# Nanobody variants against a YlxR domain-containing protein

The target is a YlxR domain-containing protein from Hyphomonadaceae.

Target sequence: MTRRAPMMTQTPDDQSELDDTETLDNGPEKKNSGTPFRMCLATRERLPASKMIRFVCSPDGEVVPDIAGTLPGRGVWVTNQKATLDSLVSGKGGFSRGFKKQVRAPEGLVETVDQLLLKRCQATLGLAKRASDIILGFDQIRNELPKRRPGWLLEASDGAEDGRRRIVGMAVGIYEKVRIANALTSSELGSAFGRENVIHGLVKTGRFSDLWTRDYLRLYEFRQIDGGIWYTEVAR

Starting nanobody: QLQLVESGGGLVQAGGSLRLSCTASGSPYLSGWFRQGPGKEREFVAVIFDDDGEAYYVDSVKGRFTISRDNAKNTLYLQMNSLKSEDTAVYYCAAVRIGRPPNLYWGKGTRVTVSS

This is the structural model for those sequences.
Amino acid sequence: MTRRAPMMTQTPDDQSELDDTETLDNGPEKKNSGTPFRMCLATRERLPASKMIRFVCSPDGEVVPDIAGTLPGRGVWVTNQKATLDSLVSGKGGFSRGFKKQVRAPEGLVETVDQLLLKRCQATLGLAKRASDIILGFDQIRNELPKRRPGWLLEASDGAEDGRRRIVGMAVGIYEKVRIANALTSSELGSAFGRENVIHGLVKTGRFSDLWTRDYLRLYEFRQIDGGIWYTEVAR
Amino acid sequence: QLQLVESGGGLVQAGGSLRLSCTASGSPYLSGWFRQGPGKEREFVAVIFDDDGEAYYVDSVKGRFTISRDNAKNTLYLQMNSLKSEDTAVYYCAAVRIGRPPNLYWGKGTRVTVSS
Repeated sequence: MTRRAPMMTQTPDDQSELDDTETLDNGPEKKNSGTPFRMCLATRERLPASKMIRFVCSPDGEVVPDIAGTLPGRGVWVTNQKATLDSLVSGKGGFSRGFKKQVRAPEGLVETVDQLLLKRCQATLGLAKRASDIILGFDQIRNELPKRRPGWLLEASDGAEDGRRRIVGMAVGIYEKVRIANALTSSELGSAFGRENVIHGLVKTGRFSDLWTRDYLRLYEFRQIDGGIWYTEVAR
Repeated sequence: QLQLVESGGGLVQAGGSLRLSCTASGSPYLSGWFRQGPGKEREFVAVIFDDDGEAYYVDSVKGRFTISRDNAKNTLYLQMNSLKSEDTAVYYCAAVRIGRPPNLYWGKGTRVTVSS
């Protein structure tokens, strides 16, 4: 993607700090580059790029989310939080200021980001299932818990409280600290496994539990789930 | 805060029996026993649900140990039969209350020594 910058009127707002305070990056990062810091377009806070979502501009002038950070062109960064992105899209001119040209956030951008993050989670669960690293169902999980520490428990956000309490209580009572993913509905979990609904799941320790941790925490942080949930913490 | 007080530990010959008790200051959701042997990490022994008495055991004690509750007395028991020297440990009563955050409470432990 080739851009021609206008004649350089250097505005202080993008040049005022050490370490390059511009919100517009120089393109996608290479793998193994380390974790660069970026300034959030909405809050002006500097955060690791891993805590943020990248956006690029399409040829048609539309803002496009870049969840993997691999799309060509220069991008802007927004903190990985639904409320922060909501505030940016409902405000006037935020993305256009970041891109230094007129762009528009398409309708439903916030929902699009949520669905892209969700689909990464679902893809990881699908791979884990094919690798036999998933146990599904209330009875099967209860039988498994005395035998192995879970990598993660999956508890549908719309599942019955009694079933959730039973599984989580048992897991805490045996293992003390257990990671519980509660950000997905029964339908969202079901879709990951080719089923209509899934209420209870267990991800075995190992490689797919590690991949799940990466993908799930990103979605969880974006959704900013506030708990009436009594169960153990979501792992960092 | 849930307070747990164990009793019933002691010295017993291999093949013998011992019954541990744990009195709780309130009603937990799930109660259990853990143990820590000399030079070992703490391990799960058994758990029981308060509402229906469903119980689970570590494989090494199945058939020899029985966990139970008297809900009227808020007392948890561990009946230990056919004791082996490997069962020598400090036994801890534990309880889970489902809250925010979830809480696991511990007793101070009671020592069980199994002599050959």

Nothing here is measured in a laboratory: all structures and effects on binding are computed predictions.

## Around target Arg166, Met170 and Glu176

Problem: Is the binder with p.Leu30Ile, p.Phe49Tyr and p.Gly99Tyr predicted to bind less or more avidly than the starting design, our baseline?

Solution: Far less avidly. In the baseline, binder Leu30 and Phe49 lie against target Met170, Phe49 also meets target Arg166, and binder Gly99 grazes target Tyr231. The mutant has no reliable placement, so a poor fit near Met170 is only a possible cause.

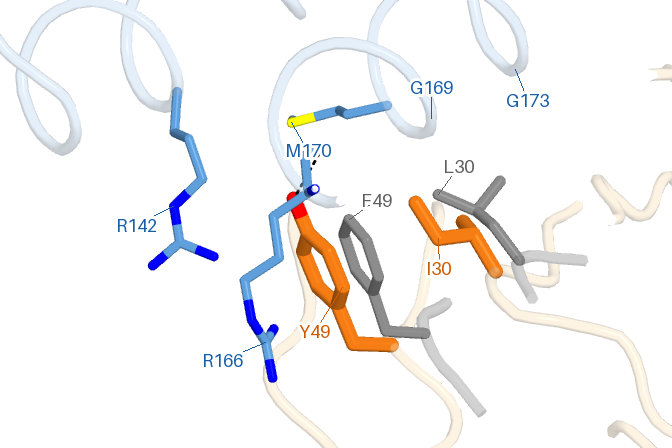
Mutations p.Phe49Tyr and p.Leu30Ile are shown with old side chains in gray, new ones in orange, and target residues, including Arg166 and Met170, in blue. Each close-up shows one of several predicted models, with close polar atoms joined by dashes; some don't hold up in repeat predictions, and the text doesn't count them.

Problem: Would dropping the mutant with p.Asp52Glu, p.Tyr56Ala and p.Leu104Tyr mean missing a better binder?

Solution: No, drop it; predicted binding declines sharply. Binder Asp52 normally forms a salt bridge with target Arg166, and binder Leu104 touches target Glu176. Binder Tyr56 hydrogen-bonds to target Arg142 and covers target Pro146 and Met170. The new contacts are uncertain, but alanine supplies neither that ring nor its hydroxyl.

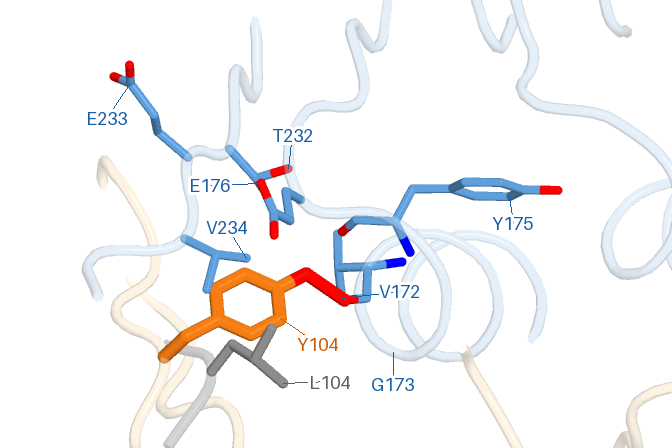
Mutation p.Leu104Tyr appears with target Val172, Tyr175 and Glu176.

Problem: Are p.Asp52Gln and p.Tyr56Asp expected to increase affinity for the target?

Solution: No; a large decrease is expected, with no dependable pose. Glutamine removes the charge that pairs with target Arg166, while aspartate puts a charge where a ring covers target Pro146 and Met170. Either could be costly.

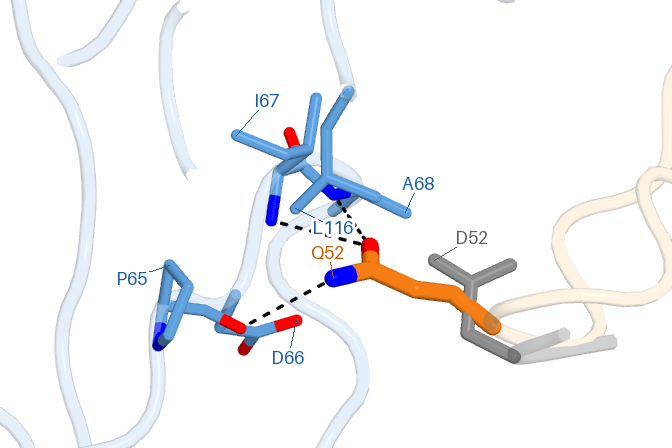
Mutation p.Asp52Gln is drawn with target Pro65, Asp66 and Ile67, the old binder laid onto the new pose.

Problem: Does the mutant with p.Asp52Ala and p.Leu104Val bind less or more avidly in the model?

Solution: Far less avidly, so the starting design remains the baseline. Alanine cannot form the salt bridge to target Arg166, and valine may fall short of target Glu176, which leucine reaches. The pose is too uncertain to check this.

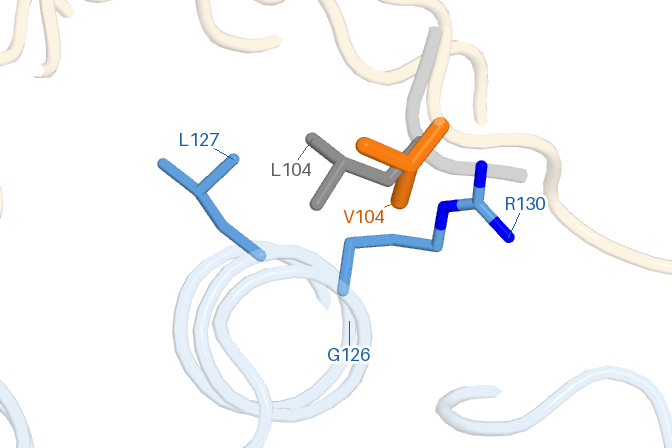
Mutation p.Leu104Val appears with target Gly126, Leu127 and Arg130, the old binder overlaid on the new pose.

## Target Arg142 and the Arg165 helix

Problem: Would dropping the mutant with p.Glu54Tyr and p.Ile98Phe mean missing a better binder?

Solution: Yes, keep it; it is predicted to bind better, and both mutations enter the baseline. Binder Ile98 touches target Arg165, whereas Phe98 also reaches target Val168 and Gly169. Glycine lacks a side chain, which plausibly lets a ring lie close to the helix. Binder position 54 trades salt bridges with target Arg142 and Arg166 for packing against Arg142 and Met170.

The pose also shifts. Binder Phe49 and Asp52 gain target Arg142, and binder Phe34 gains target Glu176, while binder Tyr29 leaves target Arg166 and binder Leu30 leaves target Met170. Neither mutation can take sole credit.

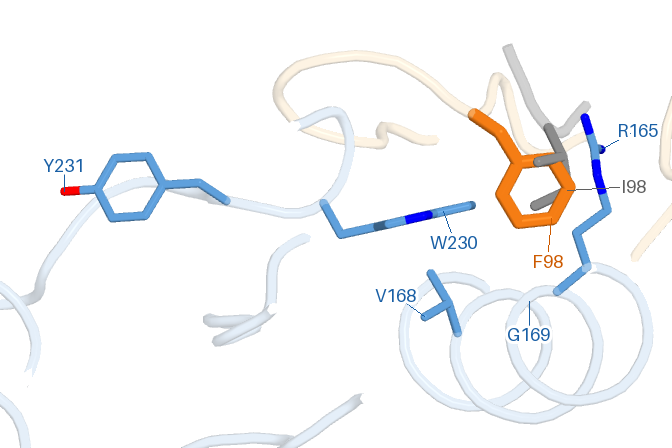
Mutation p.Ile98Phe is shown with target Arg165, Val168 and Gly169.

Problem: Are p.Phe49Ile and p.Tyr54Glu expected to raise affinity above this baseline?

Solution: No; a steep fall is expected, and the binder's position becomes unclear. Binder Phe49 and Tyr54 both rest against target Arg142 and Met170, and this mutant removes both rings. The starting design accommodates Glu54, so suspicion leans toward position 49, without proof.

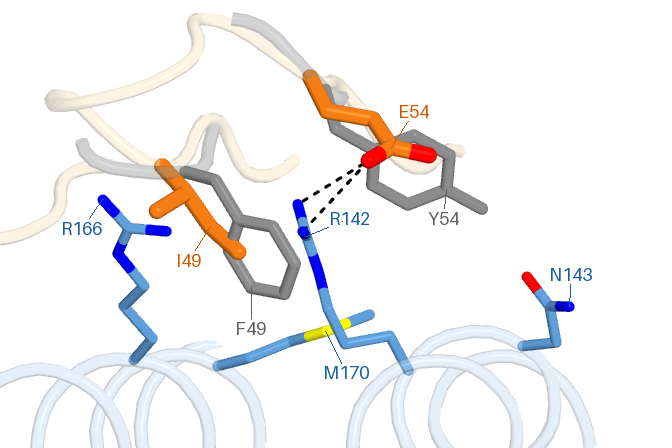
Mutations p.Phe49Ile and p.Tyr54Glu appear with target Arg142, Arg166 and Met170.

## The binder's CDR3 loop and its neighbors

Problem: With p.Arg100Tyr and p.Pro102Ala, is modelled binding less or more avid?

Solution: Much less avid. In the baseline, binder Arg100 meets target Gly227, and binder Pro102 nestles among target Val168, Val172, Ile180 and Trp230. Alanine may fill that hydrophobic patch poorly and loosen the loop, although no trustworthy structure confirms it.

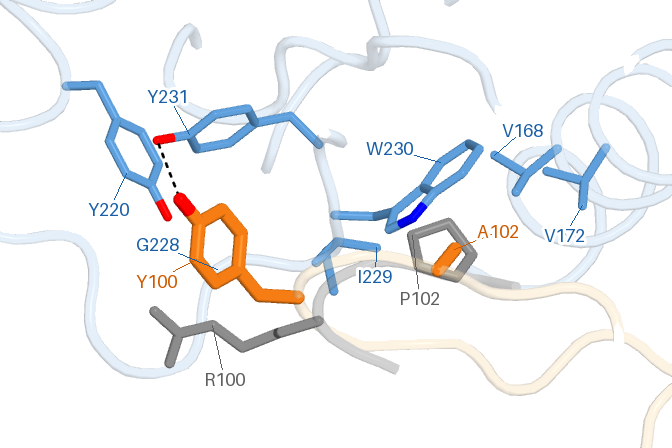
Mutations p.Arg100Tyr and p.Pro102Ala are drawn with target Val168, Val172 and Trp230.

Problem: Would leaving out the mutant with p.Asp52Glu and p.Phe98Trp cost us a better binder?

Solution: No; predicted binding is far weaker, with no settled pose. Binder Asp52 pairs with target Arg142 and Arg166 in the baseline, while binder Phe98 lies over target Gly169. Both replacements keep the general chemistry but add size, suggesting that fit matters at one or both sites.

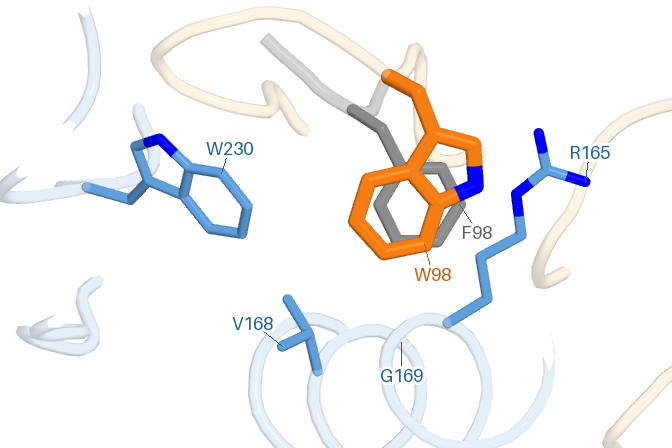
Mutation p.Phe98Trp appears with target Arg165, Val168, Gly169 and Trp230.

Problem: Should we expect higher affinity from p.Phe49Trp, p.Arg100Tyr and p.Pro102Thr?

Solution: No; a large decrease is expected. Tryptophan may crowd the site that binder Phe49 occupies against target Arg142, Arg166 and Met170. Threonine brings a hydroxyl to proline's hydrophobic patch, and the contact with target Gly227 may also change. Without a credible pose, these remain inferences.

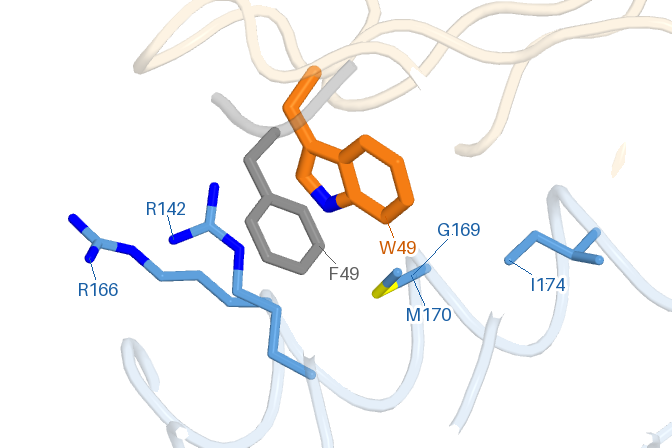
Mutation p.Phe49Trp is shown with target Arg142, Arg166 and Met170.

Problem: Is the mutant with p.Tyr29Phe, p.Gly99Ser and p.Arg100Ala predicted to bind less or more avidly?

Solution: Far less avidly, and it cannot be placed reliably. In the baseline, binder Tyr29 touches target Gly169, binder Gly99 brushes target Ile229 and Trp230, and binder Arg100 meets target Gly227. These modest contacts do not explain so large a loss.

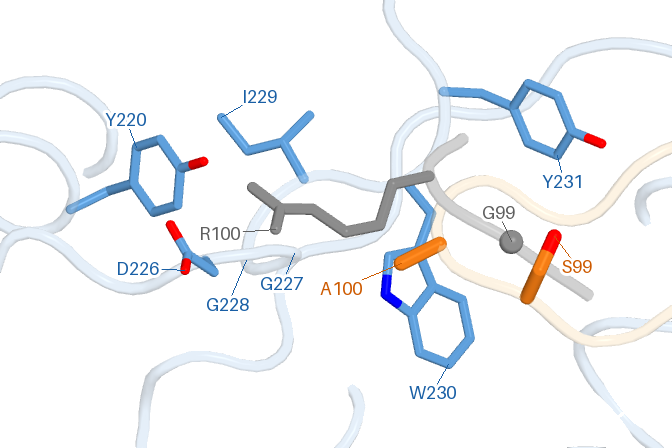
Mutations p.Arg100Ala and p.Gly99Ser appear with target Gly227, Ile229 and Trp230.

## Target Gly169, Val172 and the nearby tail

Problem: Would dropping the mutant with p.Tyr54Glu, p.Val96Leu and p.Pro101Gly mean missing a better binder?

Solution: Yes, keep it; predicted binding improves, and all three mutations enter the baseline. Binder Glu54 exchanges ring packing for renewed salt bridges with target Arg142 and Arg166. Binder Leu96 touches target Gly169 and Val172 as valine does, perhaps more snugly. Binder Gly101 gives up proline's contact with target Tyr231 and only skims target Ile229.

Elsewhere, binder Tyr29 regains its hydrogen bond to the target Arg166 backbone, binder Leu30 reaches target Gly169, and binder Phe34 takes over from Val47 against target Ile174. Binder Phe49 and Asp52 lose target Arg142. The mutations' separate contributions are unknown.

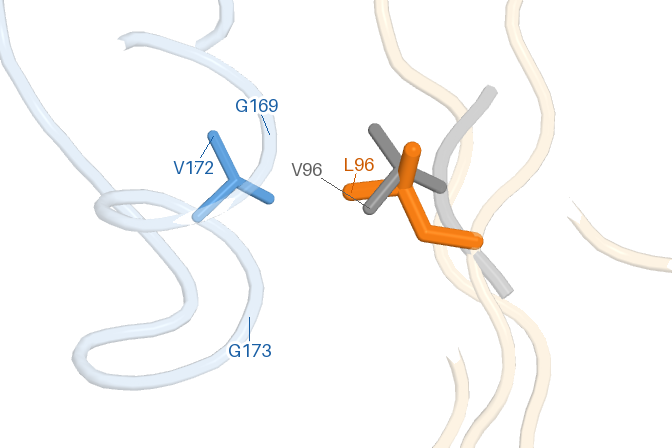
Mutation p.Val96Leu is drawn with target Gly169, Val172 and Gly173.

Problem: Are p.Tyr56Ala and p.Leu96Asn expected to increase affinity?

Solution: No; a large drop is expected, and the new contacts are unresolved. Alanine removes the ring over target Pro146 and Met170, while asparagine puts a polar amide where leucine meets target Gly169 and Val172. Lost hydrophobic packing is a plausible cause.

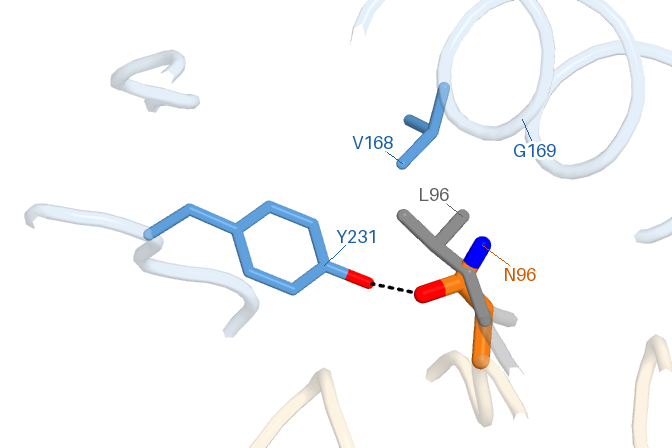
Mutation p.Leu96Asn appears with target Val168, Gly169 and Tyr231, the old binder superimposed on the new pose.

Problem: Do p.Tyr29Asp, p.Phe98Asp and p.Arg100Thr make modelled binding less or more avid?

Solution: Much less avid, with no convincing pose. Binder Tyr29 and Phe98 both lean on target Arg165 in the baseline, whereas binder Arg100 hardly reaches the target. An acid beside arginine looks attractive, but it may not replace the broad surface of a ring.

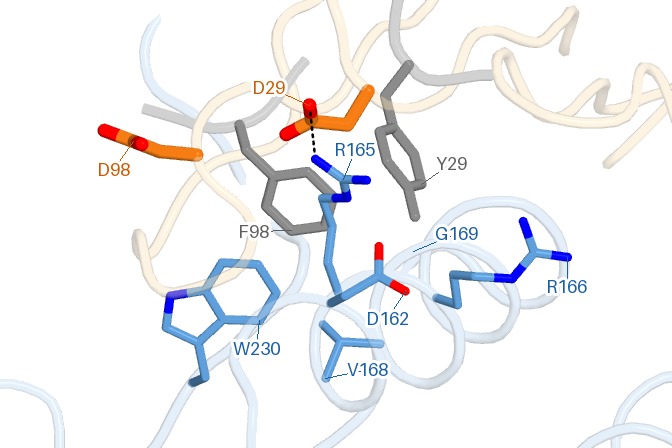
Mutations p.Phe98Asp and p.Tyr29Asp are shown with target Asp162, Arg165 and Arg166.

Problem: Would discarding the mutant with p.Asp52Gln, p.Leu96His and p.Phe98Met mean losing a better binder?

Solution: No, drop it; computed binding declines steeply. Glutamine forfeits the salt bridge to target Arg166, histidine brings polarity toward target Val172, and methionine lacks the flat ring that covers target Gly169. The pose is doubtful, and any of these could contribute.

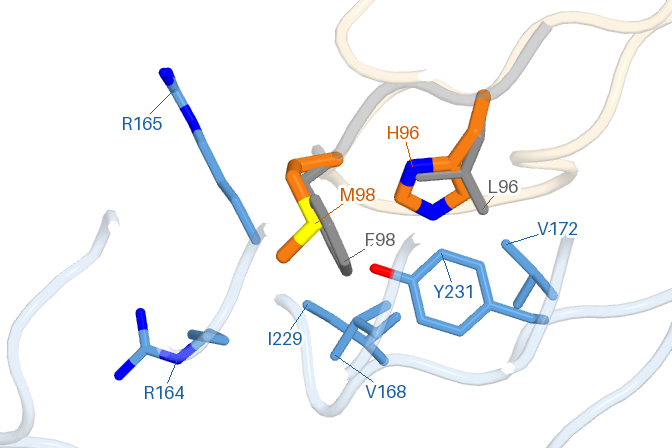
Mutations p.Phe98Met and p.Leu96His appear with target Arg165, Val168 and Val172, the old binder laid onto the new pose.

Problem: Are p.Arg100Gln and p.Gly101Tyr expected to increase affinity?

Solution: No; essentially no change is expected, and the baseline stays. Binder position 100 swaps glancing contacts with target Gly228 and Ile229 for one with target Trp230. Binder Tyr101 rests on that tryptophan, where glycine only skims Ile229, but binder Leu96 loses target Gly169. These changes may cancel or simply matter little.

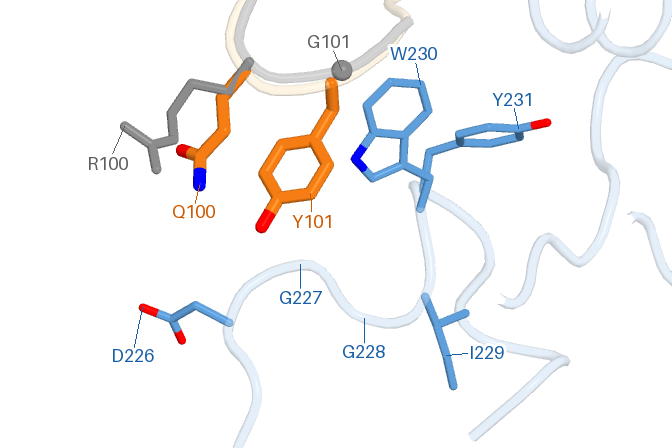
Mutations p.Gly101Tyr and p.Arg100Gln are drawn with target Gly228, Ile229 and Trp230.

## The whole interface

The best design carries p.Val96Leu, p.Ile98Phe and p.Pro101Gly. It is predicted to bind far better than the start, with moderate confidence in its modelled interface.

Final sequence: QLQLVESGGGLVQAGGSLRLSCTASGSPYLSGWFRQGPGKEREFVAVIFDDDGEAYYVDSVKGRFTISRDNAKNTLYLQMNSLKSEDTAVYYCAALRFGRGPNLYWGKGTRVTVSS

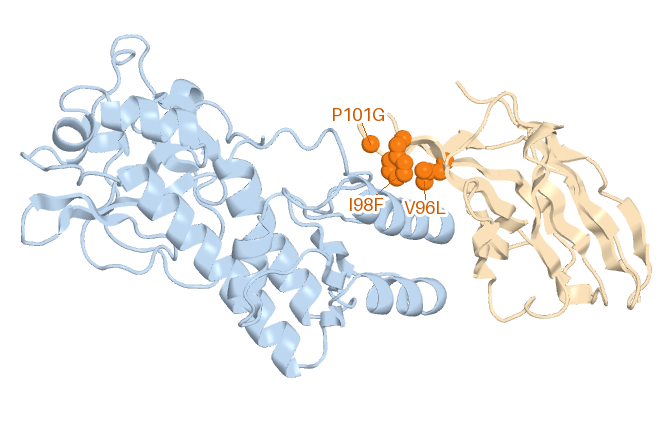
The final complex shows the target in pale blue and the binder in pale orange, with side chains that differ from the start as orange spheres.

The predictions favor close hydrophobic packing along the target helix from Arg165 to Val172, supplied by binder Tyr29, Leu30, Leu96, Phe98 and Pro102, with the rings of binder Phe49 and Tyr56 against target Met170. They also favor acids at binder positions 51, 52 and 54 around target Arg166, with Glu54 reaching target Arg142 too. Binder Phe34, Arg42, Phe44, Leu104 and Trp106 complete the interface around target Ile174 and Glu176, although only Leu104 among them is varied, and binder Asp51 is likewise untested.

Because every mutant combines mutations, advice on single positions is tentative. Binder positions 100 and 101 appear to allow some variety. Elsewhere on the binder, the predictions favor keeping aspartate at 52, phenylalanine at 49 and 98, tyrosine at 29 and 56, and proline at 102, and avoiding polar side chains at 96 and 98.